Biochemist: The target is the queuosine biosynthesis protein QueD from Rhodobacterales: MEQSKINRWVEVSFQRDLVHGDKNVEVPFGQRHRHRVTFSVRVNVHHADREIEYFALRKFCMQLWPGDTHQVGDASLETIAEDMLRKLVSEYPGRNWELRVLEDAENGAVIQYADSA

The starting minibinder is: NDEFTLEELKYLMGKLVREVKKDKEVQKYIKKALKAKTEKEAKKYGKKAVKLIKERGYPPGQPVSFFFKQLAKDKEIRKEILKEFLKEM

The two are predicted to dock like this:
């Protein structure tokens, strides 16, 4: 096995409740389209010796979603992933990413980013 | 709680100092941010440090913008982290 062919990634994950749909519907239940969403974030690294600290990346990602429940209106999972990616690229420049955003651990969006700069 | 603990901030500061130990300009702005008496001053110098860290291609391994944004909020924490900065120098 050639060491130069190893592609290494650090992955973190966390969950949030996202509420989709028309917030103008006056319902006490406010959970018309509530989903437990799993965020999986992968970033490339060049060596195996703590190049990116897992706890720091995870906390950065989680603070983008402060608190457990979020109203996201009509935003698609693709849009949610791209908005999050923009913030990750700004915070950790020069890295490749894969983000996966799944509703109820079933369906969702996967996006990949290759930083040429 | 999504913020770093004091121990995590100390750990991350030590790692950052080792990454920028040959860059006196970055060190200057880190120190000014840590010595700041107000949140506004801490944000000003923190942003300058972060800009240089990212422009000069230091592989930070950590979210430096988020790190300094958190430090700006608490003067007592900045005092503790300044001690860590000076120890690593």
């Amino acid at each position: 096995m050639e060491q130069s062919k190893i592609n290494r990634w650090v992955e973190v994950s966390f969950q949030r409740d996202l509420v989709h749909g028309d917030k103008n519907v006056e319902v006490p239940f406010g959970q018309r389209h509530r989903h437990r969403v799993t965020f999986s974030v992968r970033v490339n690294v060049h060596h195996a010796d703590r190049e990116i600290e897992y706890f720091a990346l995870r906390k950065f990602c989680m603070q983008l979603w402060p608190g457990d429940t979020h109203q996201v209106g009509d935003a698609s999972l693709e849009t949610i992933a791209e908005d999050m990616l923009r913030k990750l690229v700004s915070e950790y420049p020069g890295r490749n990413w894969e983000l996966r955003v799944l509703e109820d651990a079933e369906n969702g969006a996967v996006i990949q980013y290759a930083d040429s700069a | 709680n999504d913020e770093f603990t004091l121990e995590e901030l100390k750990y991350l500061m030590g790692k950052l100092v080792r990454e920028v130990k040959k860059d006196k300009e970055v060190q200057k702005y880190i120190k000014k941010a840590l010595k700041a008496k107000t949140e506004k001053e801490a944000k000003k110098y923190g942003k300058k440090a972060v800009k240089l860290i990212k422009e000069r291609g230091y592989p930070p391994g950590q979210p430096v913008s988020f790190f300094f944004k958190q430090l700006a909020k608490d003067k007592e924490i900045r005092k503790e982290i300044l001690k860590e900065f000076l120890k690593e120098m």

Structural biologist: Every structure and outcome here is a computer prediction, with nothing measured in a lab.

Biochemist: What does p.Glu39Asp do to the binder?

Structural biologist: Predicted binding is essentially unchanged. Neither acid makes a lasting target contact from this spot in helix 3, so shortening it probably matters little. The starting design stays.

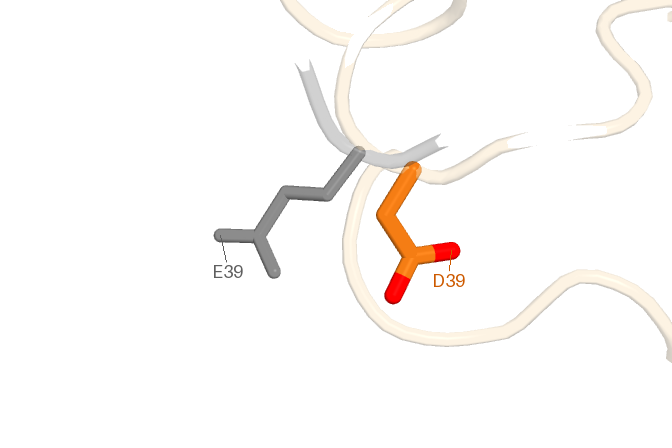
The p.Glu39Asp site, old side chain gray and new orange; target residues, blue in close-ups, are too distant to appear. The close-ups each come from a single predicted structure, whose polar contacts are dashed; the discussion ignores those that don't recur across predictions.

Biochemist: And p.Leu12Met + p.Val64Gln?

Structural biologist: The pair is predicted to impair binding. In helix 1, Leu12 rests against target Phe55 and Ala56, whereas methionine only grazes Ala56. Gln64 keeps valine's backbone hydrogen bond to target Glu91. Binder Gln62 gains hydrogen bonds, but binder Lys54 loses its hold on target Ser90 and Glu91. Either change could be responsible.

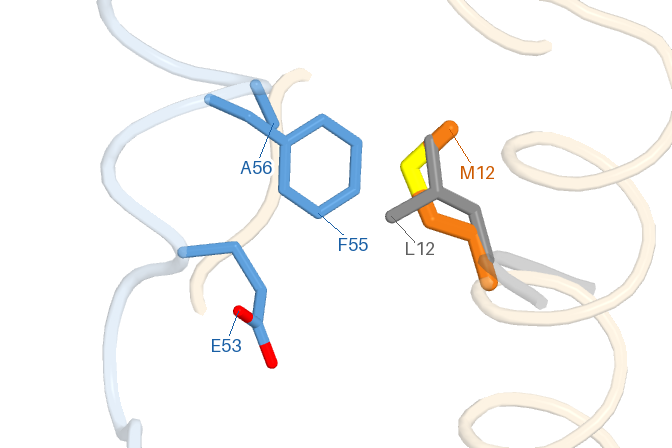
The p.Leu12Met change beside target Glu53, Phe55 and Ala56.

Biochemist: What about p.Glu3Asp, in the binder's opening loop?

Structural biologist: Expected affinity stays about level. Both residues hydrogen-bond to target Lys59 through their own backbone, which a shorter acid can do equally well. We keep Glu3.

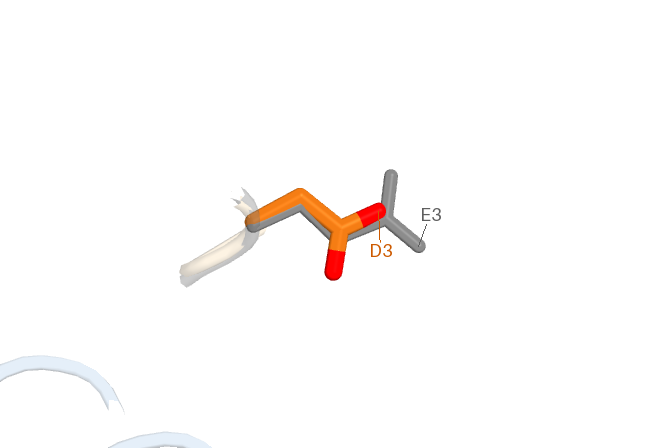
The p.Glu3Asp site, with no target residue near enough to draw.

Biochemist: Next door, p.Phe4Glu?

Structural biologist: Predicted binding is far weaker, and no reliable complex emerges. Binder Phe4 lies against Phe55, Ala56 and Lys59 on a target helix. A charged carboxylate is probably a poor substitute for a ring covering that largely greasy surface.

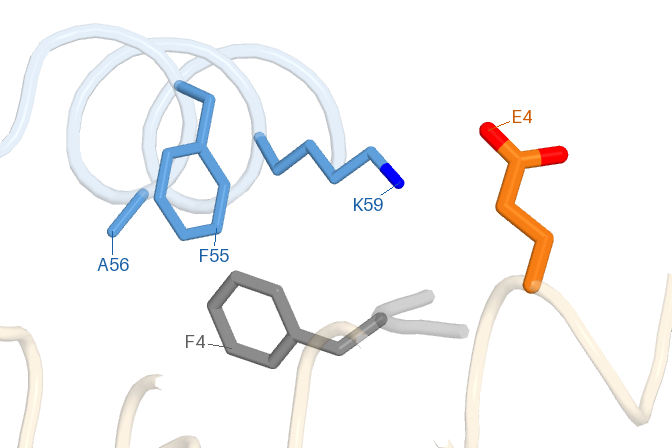
The p.Phe4Glu variant overlaid on the earlier pose, with target Phe55, Ala56 and Lys59.

Biochemist: How does p.Asp2Thr + p.Pro59Glu fare?

Structural biologist: It is expected to enhance affinity. Both are binder loop positions. Thr2 gives up aspartate's salt bridge to target Arg16 but stays against Met62 and Gln63. Binder Glu59 forms a salt bridge with target Arg95, which proline only brushes. That pairing may help, though the changes' effects can't be separated. Both carry forward in the best design so far.

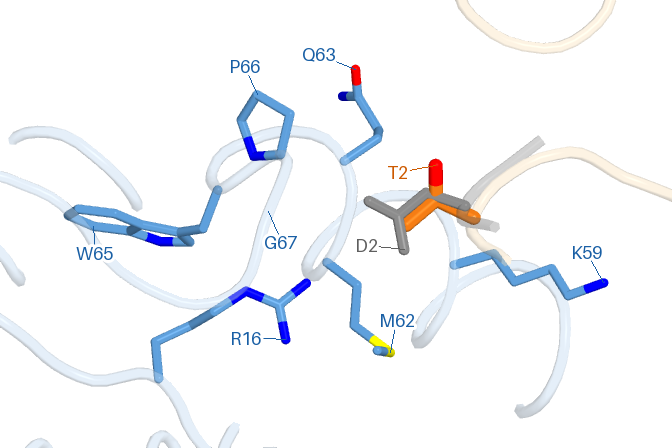
The p.Asp2Thr change with target residues including Arg16, Met62 and Gln63.

Biochemist: On that background, p.Gly61Lys?

Structural biologist: Predicted binding weakens. The binder's loop glycine makes a backbone-to-backbone hydrogen bond with target Glu53; lysine loses it and leans on Glu51 instead. Binder Lys15 also loses its close fit against Glu53. Despite new contacts with target Pro93 and Arg95, the loop may sit better without a side chain here.

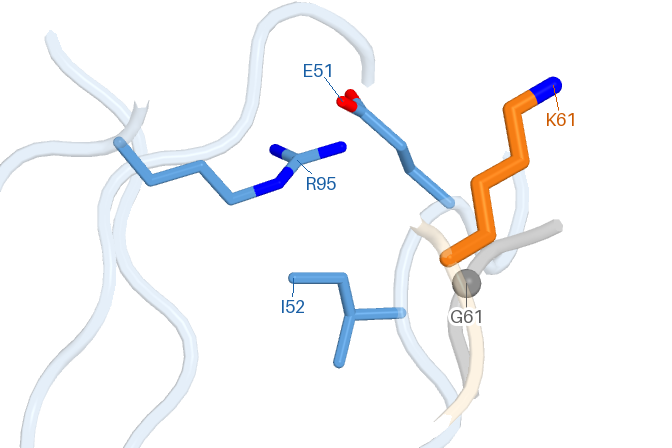
The p.Gly61Lys change near target Glu51, Ile52 and Arg95.

Biochemist: What happens with p.Glu8Val + p.Glu59Asn?

Structural biologist: Together they are predicted to impair binding severely, leaving no trustworthy arrangement. Glu8, in binder helix 1, touches target Phe55 and pairs with target Lys59, while binder Glu59 pairs with Arg95. Neutral replacements cannot form those salt bridges, but this design doesn't show which loss matters more.

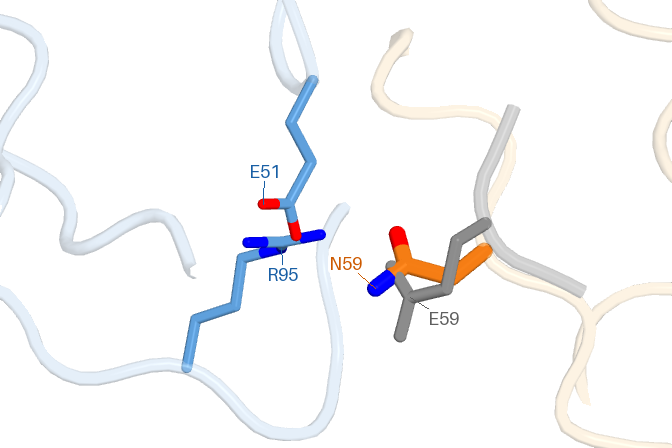
The p.Glu59Asn change with target Glu51 and Arg95.

Biochemist: And p.Glu59Ser alone?

Structural biologist: There is no appreciable shift in predicted binding. Serine hydrogen-bonds to target Arg95 in place of the salt bridge, so a negative charge seems optional here. That casts suspicion on losing Glu8 in the previous design, although asparagine need not behave like serine. Binder Glu59 stays.

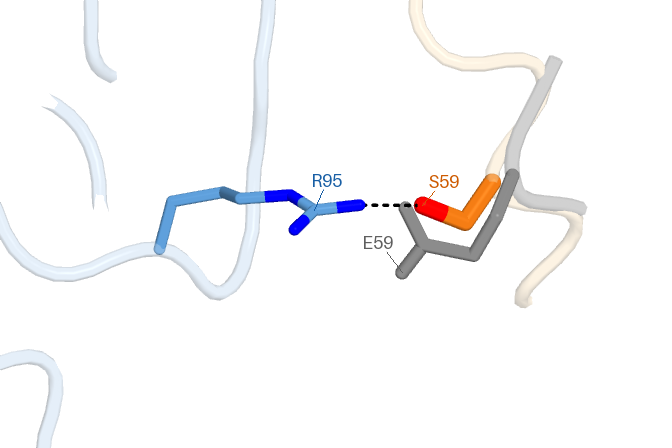
The p.Glu59Ser change beside target Arg95.

Biochemist: What of p.Lys15Glu + p.Ser65His?

Structural biologist: This combination is expected to reduce affinity. Lys15, in binder helix 1, hydrogen-bonds to target Arg50's backbone and pairs with Glu53; glutamate instead puts like charges together. In helix 4, His65 keeps the backbone bond to target Glu91 but loses serine's side-chain bond. Binder Lys54's salt bridge to Glu91 also goes, so both sites may contribute.

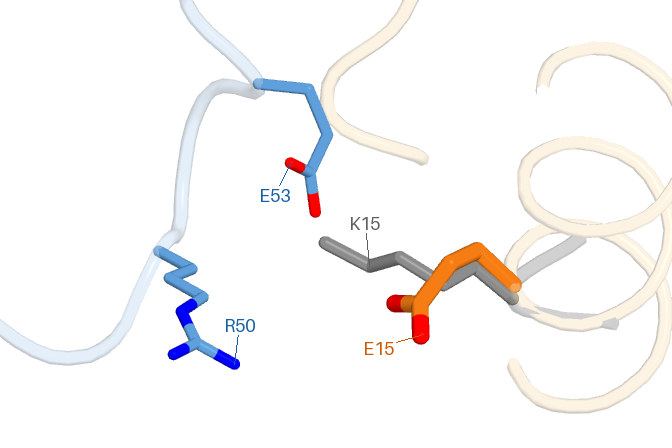
The p.Lys15Glu change with target Arg50 and Glu53.

Biochemist: Back at binder position 12, p.Leu12Gln?

Structural biologist: Binding is predicted to be weaker. Glutamine still meets target Phe55 but no longer Ala56, and binder Lys54 slips off target Pro93. Methionine also fits this patch loosely, suggesting it suits leucine's branched, nonpolar shape.

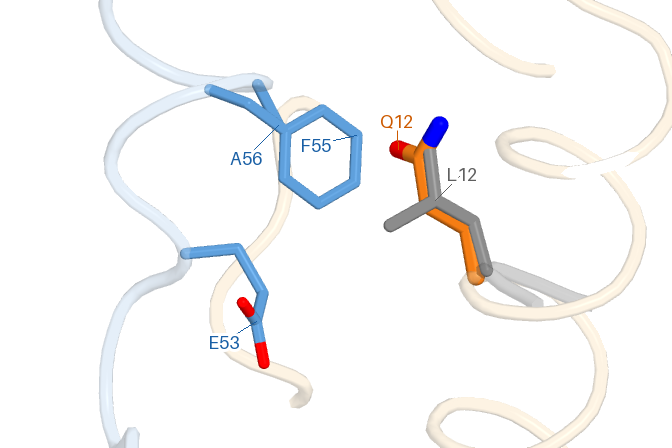
The p.Leu12Gln change beside target Glu53, Phe55 and Ala56.

Biochemist: How about p.Gln62Leu in the binder loop?

Structural biologist: It is predicted to improve binding. Glutamine only skims target Ala56 and Tyr92, and leucine only skims Tyr92, so the contacts don't explain the gain. Leu62 joins Thr2 and Glu59 in the best design so far.

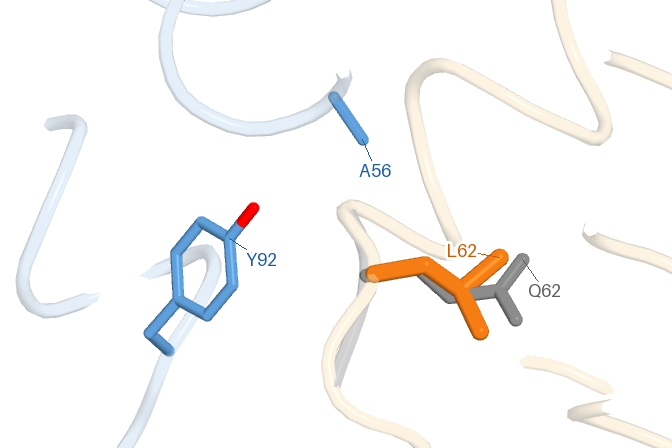
The p.Gln62Leu change near target Ala56 and Tyr92.

Biochemist: Then p.Glu3Gln + p.Gly61Phe?

Structural biologist: Expected affinity drops. Binder Gln3 keeps the backbone bond to target Lys59. Phe61 keeps glycine's bond to target Glu53 and also presses against that residue, while binder Lys15 and Lys54 lose close fits with target Glu53 and Pro93, respectively. Bulk at 61 may disturb its surroundings, as lysine suggests, but Gln3 could contribute.

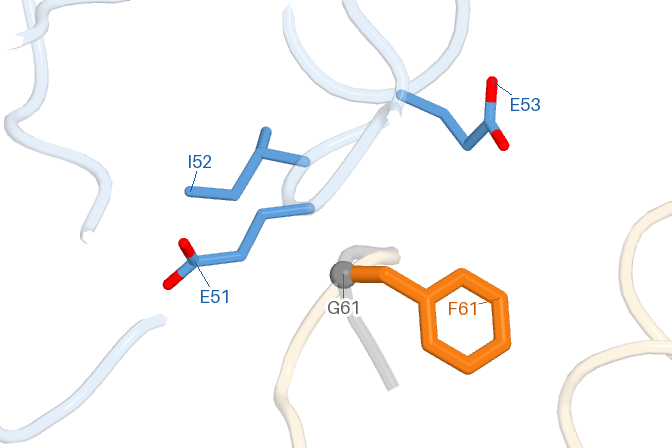
The p.Gly61Phe change with target Glu51, Ile52 and Glu53.

Biochemist: What does p.Pro63Ala do?

Structural biologist: It is expected to reduce affinity. Just before helix 4, binder Pro63 nestles among target Ala56, Phe60, Glu91 and Tyr92. Alanine adds a backbone hydrogen bond to Tyr92 but loses Ala56. Proline's ring probably both fills this space and steadies the loop.

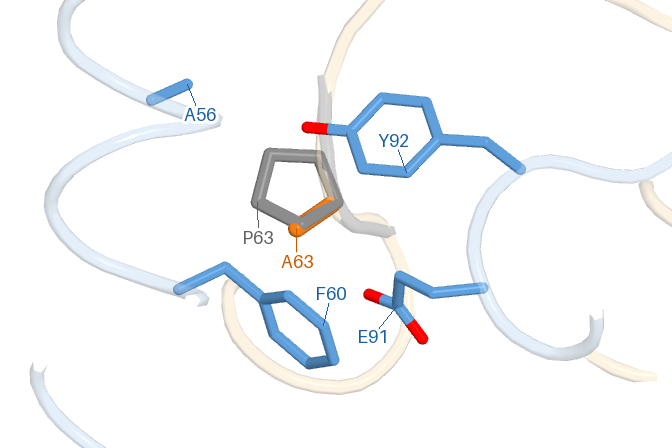
The p.Pro63Ala change among target Ala56, Phe60, Glu91 and Tyr92.

Biochemist: And p.Lys15Arg?

Structural biologist: Predicted binding is about the same. Arginine preserves the binder's contacts with target Arg50 and Glu53 and adds a hydrogen bond to Glu51's backbone, without evident benefit. Either positive residue seems to serve, and Lys15 stays.

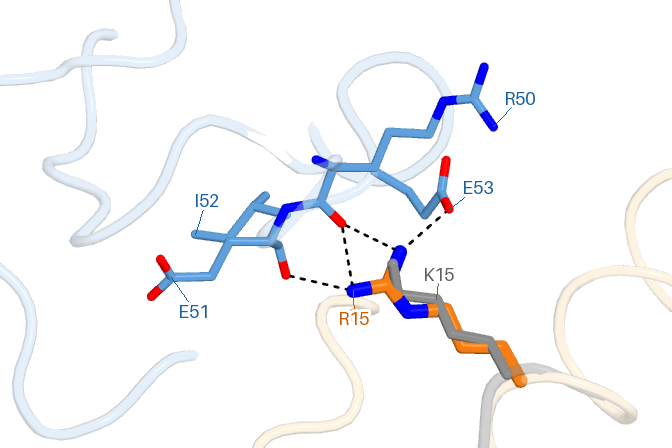
The p.Lys15Arg change with target Arg50, Glu51, Ile52 and Glu53.

Biochemist: What about p.Pro63Val?

Structural biologist: Predicted binding is much weaker. Valine retains target Phe60 and Glu91 but loses Ala56 and Tyr92, and binder Lys54 lets go of target Ser90 and Pro93. Being nonpolar apparently isn't enough; branching close to the backbone may fit even less well than alanine's small methyl.

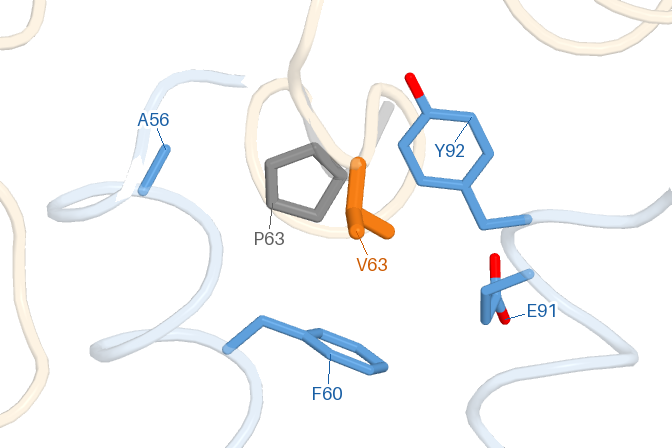
The p.Pro63Val change among target Ala56, Phe60, Glu91 and Tyr92.

Biochemist: How does p.Lys15Leu compare?

Structural biologist: This change is predicted to impair binding. Leucine still touches target Glu53 but offers no salt bridge and no hydrogen bond to Arg50's backbone. Since arginine is tolerated, the positive, hydrogen-bonding tip is probably what counts.

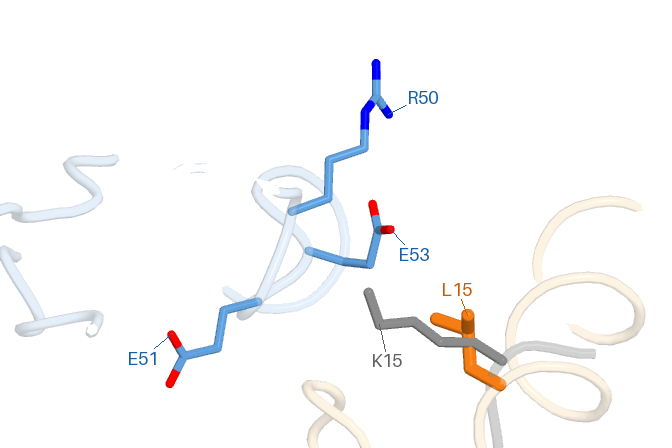
The p.Lys15Leu change beside target Arg50, Glu51 and Glu53.

Biochemist: And p.Arg56Lys + p.Ser65Asn?

Structural biologist: Affinity is expected to fall. Binder position 56, in helix 3, has no persistent target contact either way. Asn65 keeps the backbone bond to target Glu91 and trades serine's side-chain bond for bonds to Ser90. Although binder Lys15 and Val64 gain contacts, the salt bridges from binder Lys15 to Glu53 and Lys54 to Glu91 disappear. A larger residue at 65 may displace Lys54, as histidine also suggests, but neither replacement appears alone.

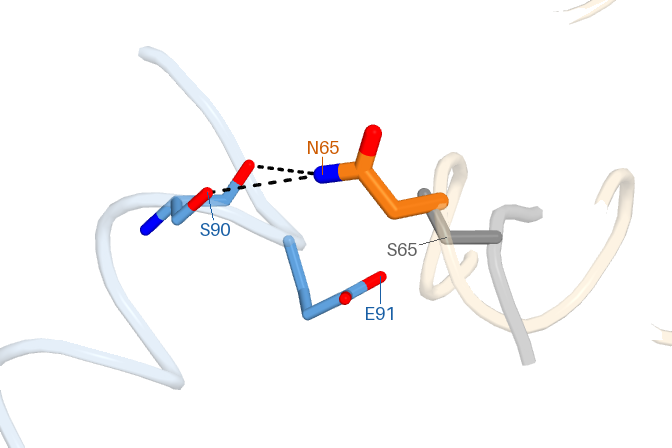
The p.Ser65Asn change with target Ser90 and Glu91.

Biochemist: What happens with p.Glu3Trp?

Structural biologist: It is predicted to impair binding greatly, with no dependable placement on the target. Binder Glu3 bonds to target Lys59 through its backbone, so the contacts don't readily explain this. Aspartate is tolerated, so tryptophan's bulk or the lost charge may be responsible.

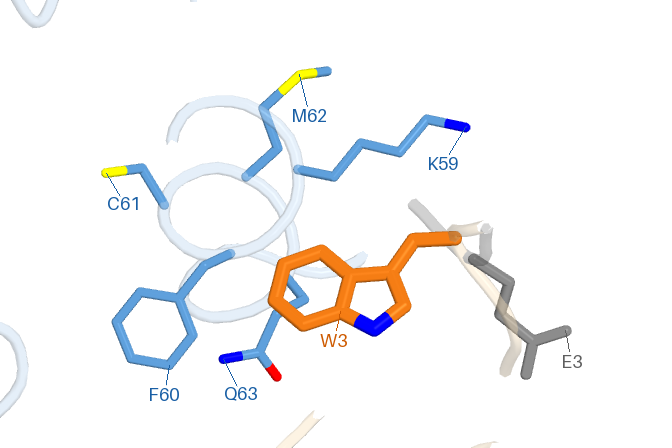
The p.Glu3Trp variant overlaid on the earlier pose, with target Lys59 through Gln63.

Biochemist: Which design is best overall?

Structural biologist: The one carrying p.Asp2Thr + p.Pro59Glu + p.Gln62Leu. Its interface is modelled with confidence, and predicted binding is far stronger than at the start. Its sequence is: NTEFTLEELKYLMGKLVREVKKDKEVQKYIKKALKAKTEKEAKKYGKKAVKLIKERGYEPGLPVSFFFKQLAKDKEIRKEILKEFLKEM

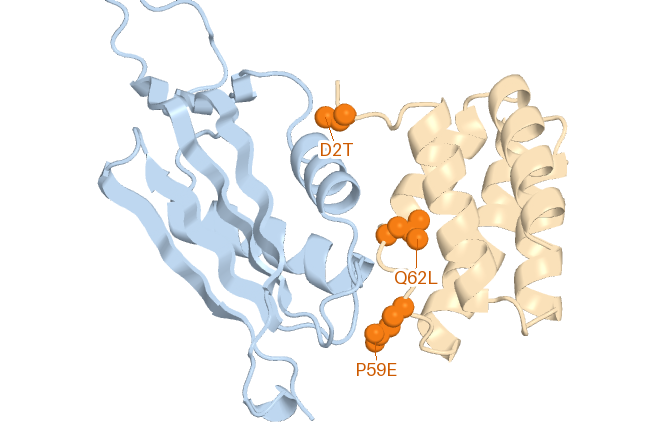
The final complex, target pale blue and binder pale orange, with side chains differing from the start as orange spheres.

Biochemist: So what does this target want from a binder?

Structural biologist: The predictions favor nonpolar cover for the target helix bearing Phe55, Ala56 and Phe60: on the binder, an aromatic ring at 4, leucine at 12 and proline at 63. Binder Tyr11 and Phe66 also touch that helix, though neither is varied.

Around that core, they favor complementary polar groups: binder lysine or arginine at 15 for target Glu53, glutamate or serine at 59 for Arg95, and probably Glu8 for target Lys59. Target Glu91 is held by binder Lys54, Ser65 and the backbone of residues 64 to 66. They also favor binder Leu62, for unclear reasons, an acid at 3, glycine at 61 and, tentatively, a small residue at 65.

On the binder, they argue against an acid at 4, glutamine at 12, losing the positive charge at 15, replacing Pro63, and bulk at 3 or 61. Extra hydrogen bonds alone don't ensure stronger predicted binding, especially when existing contacts give way.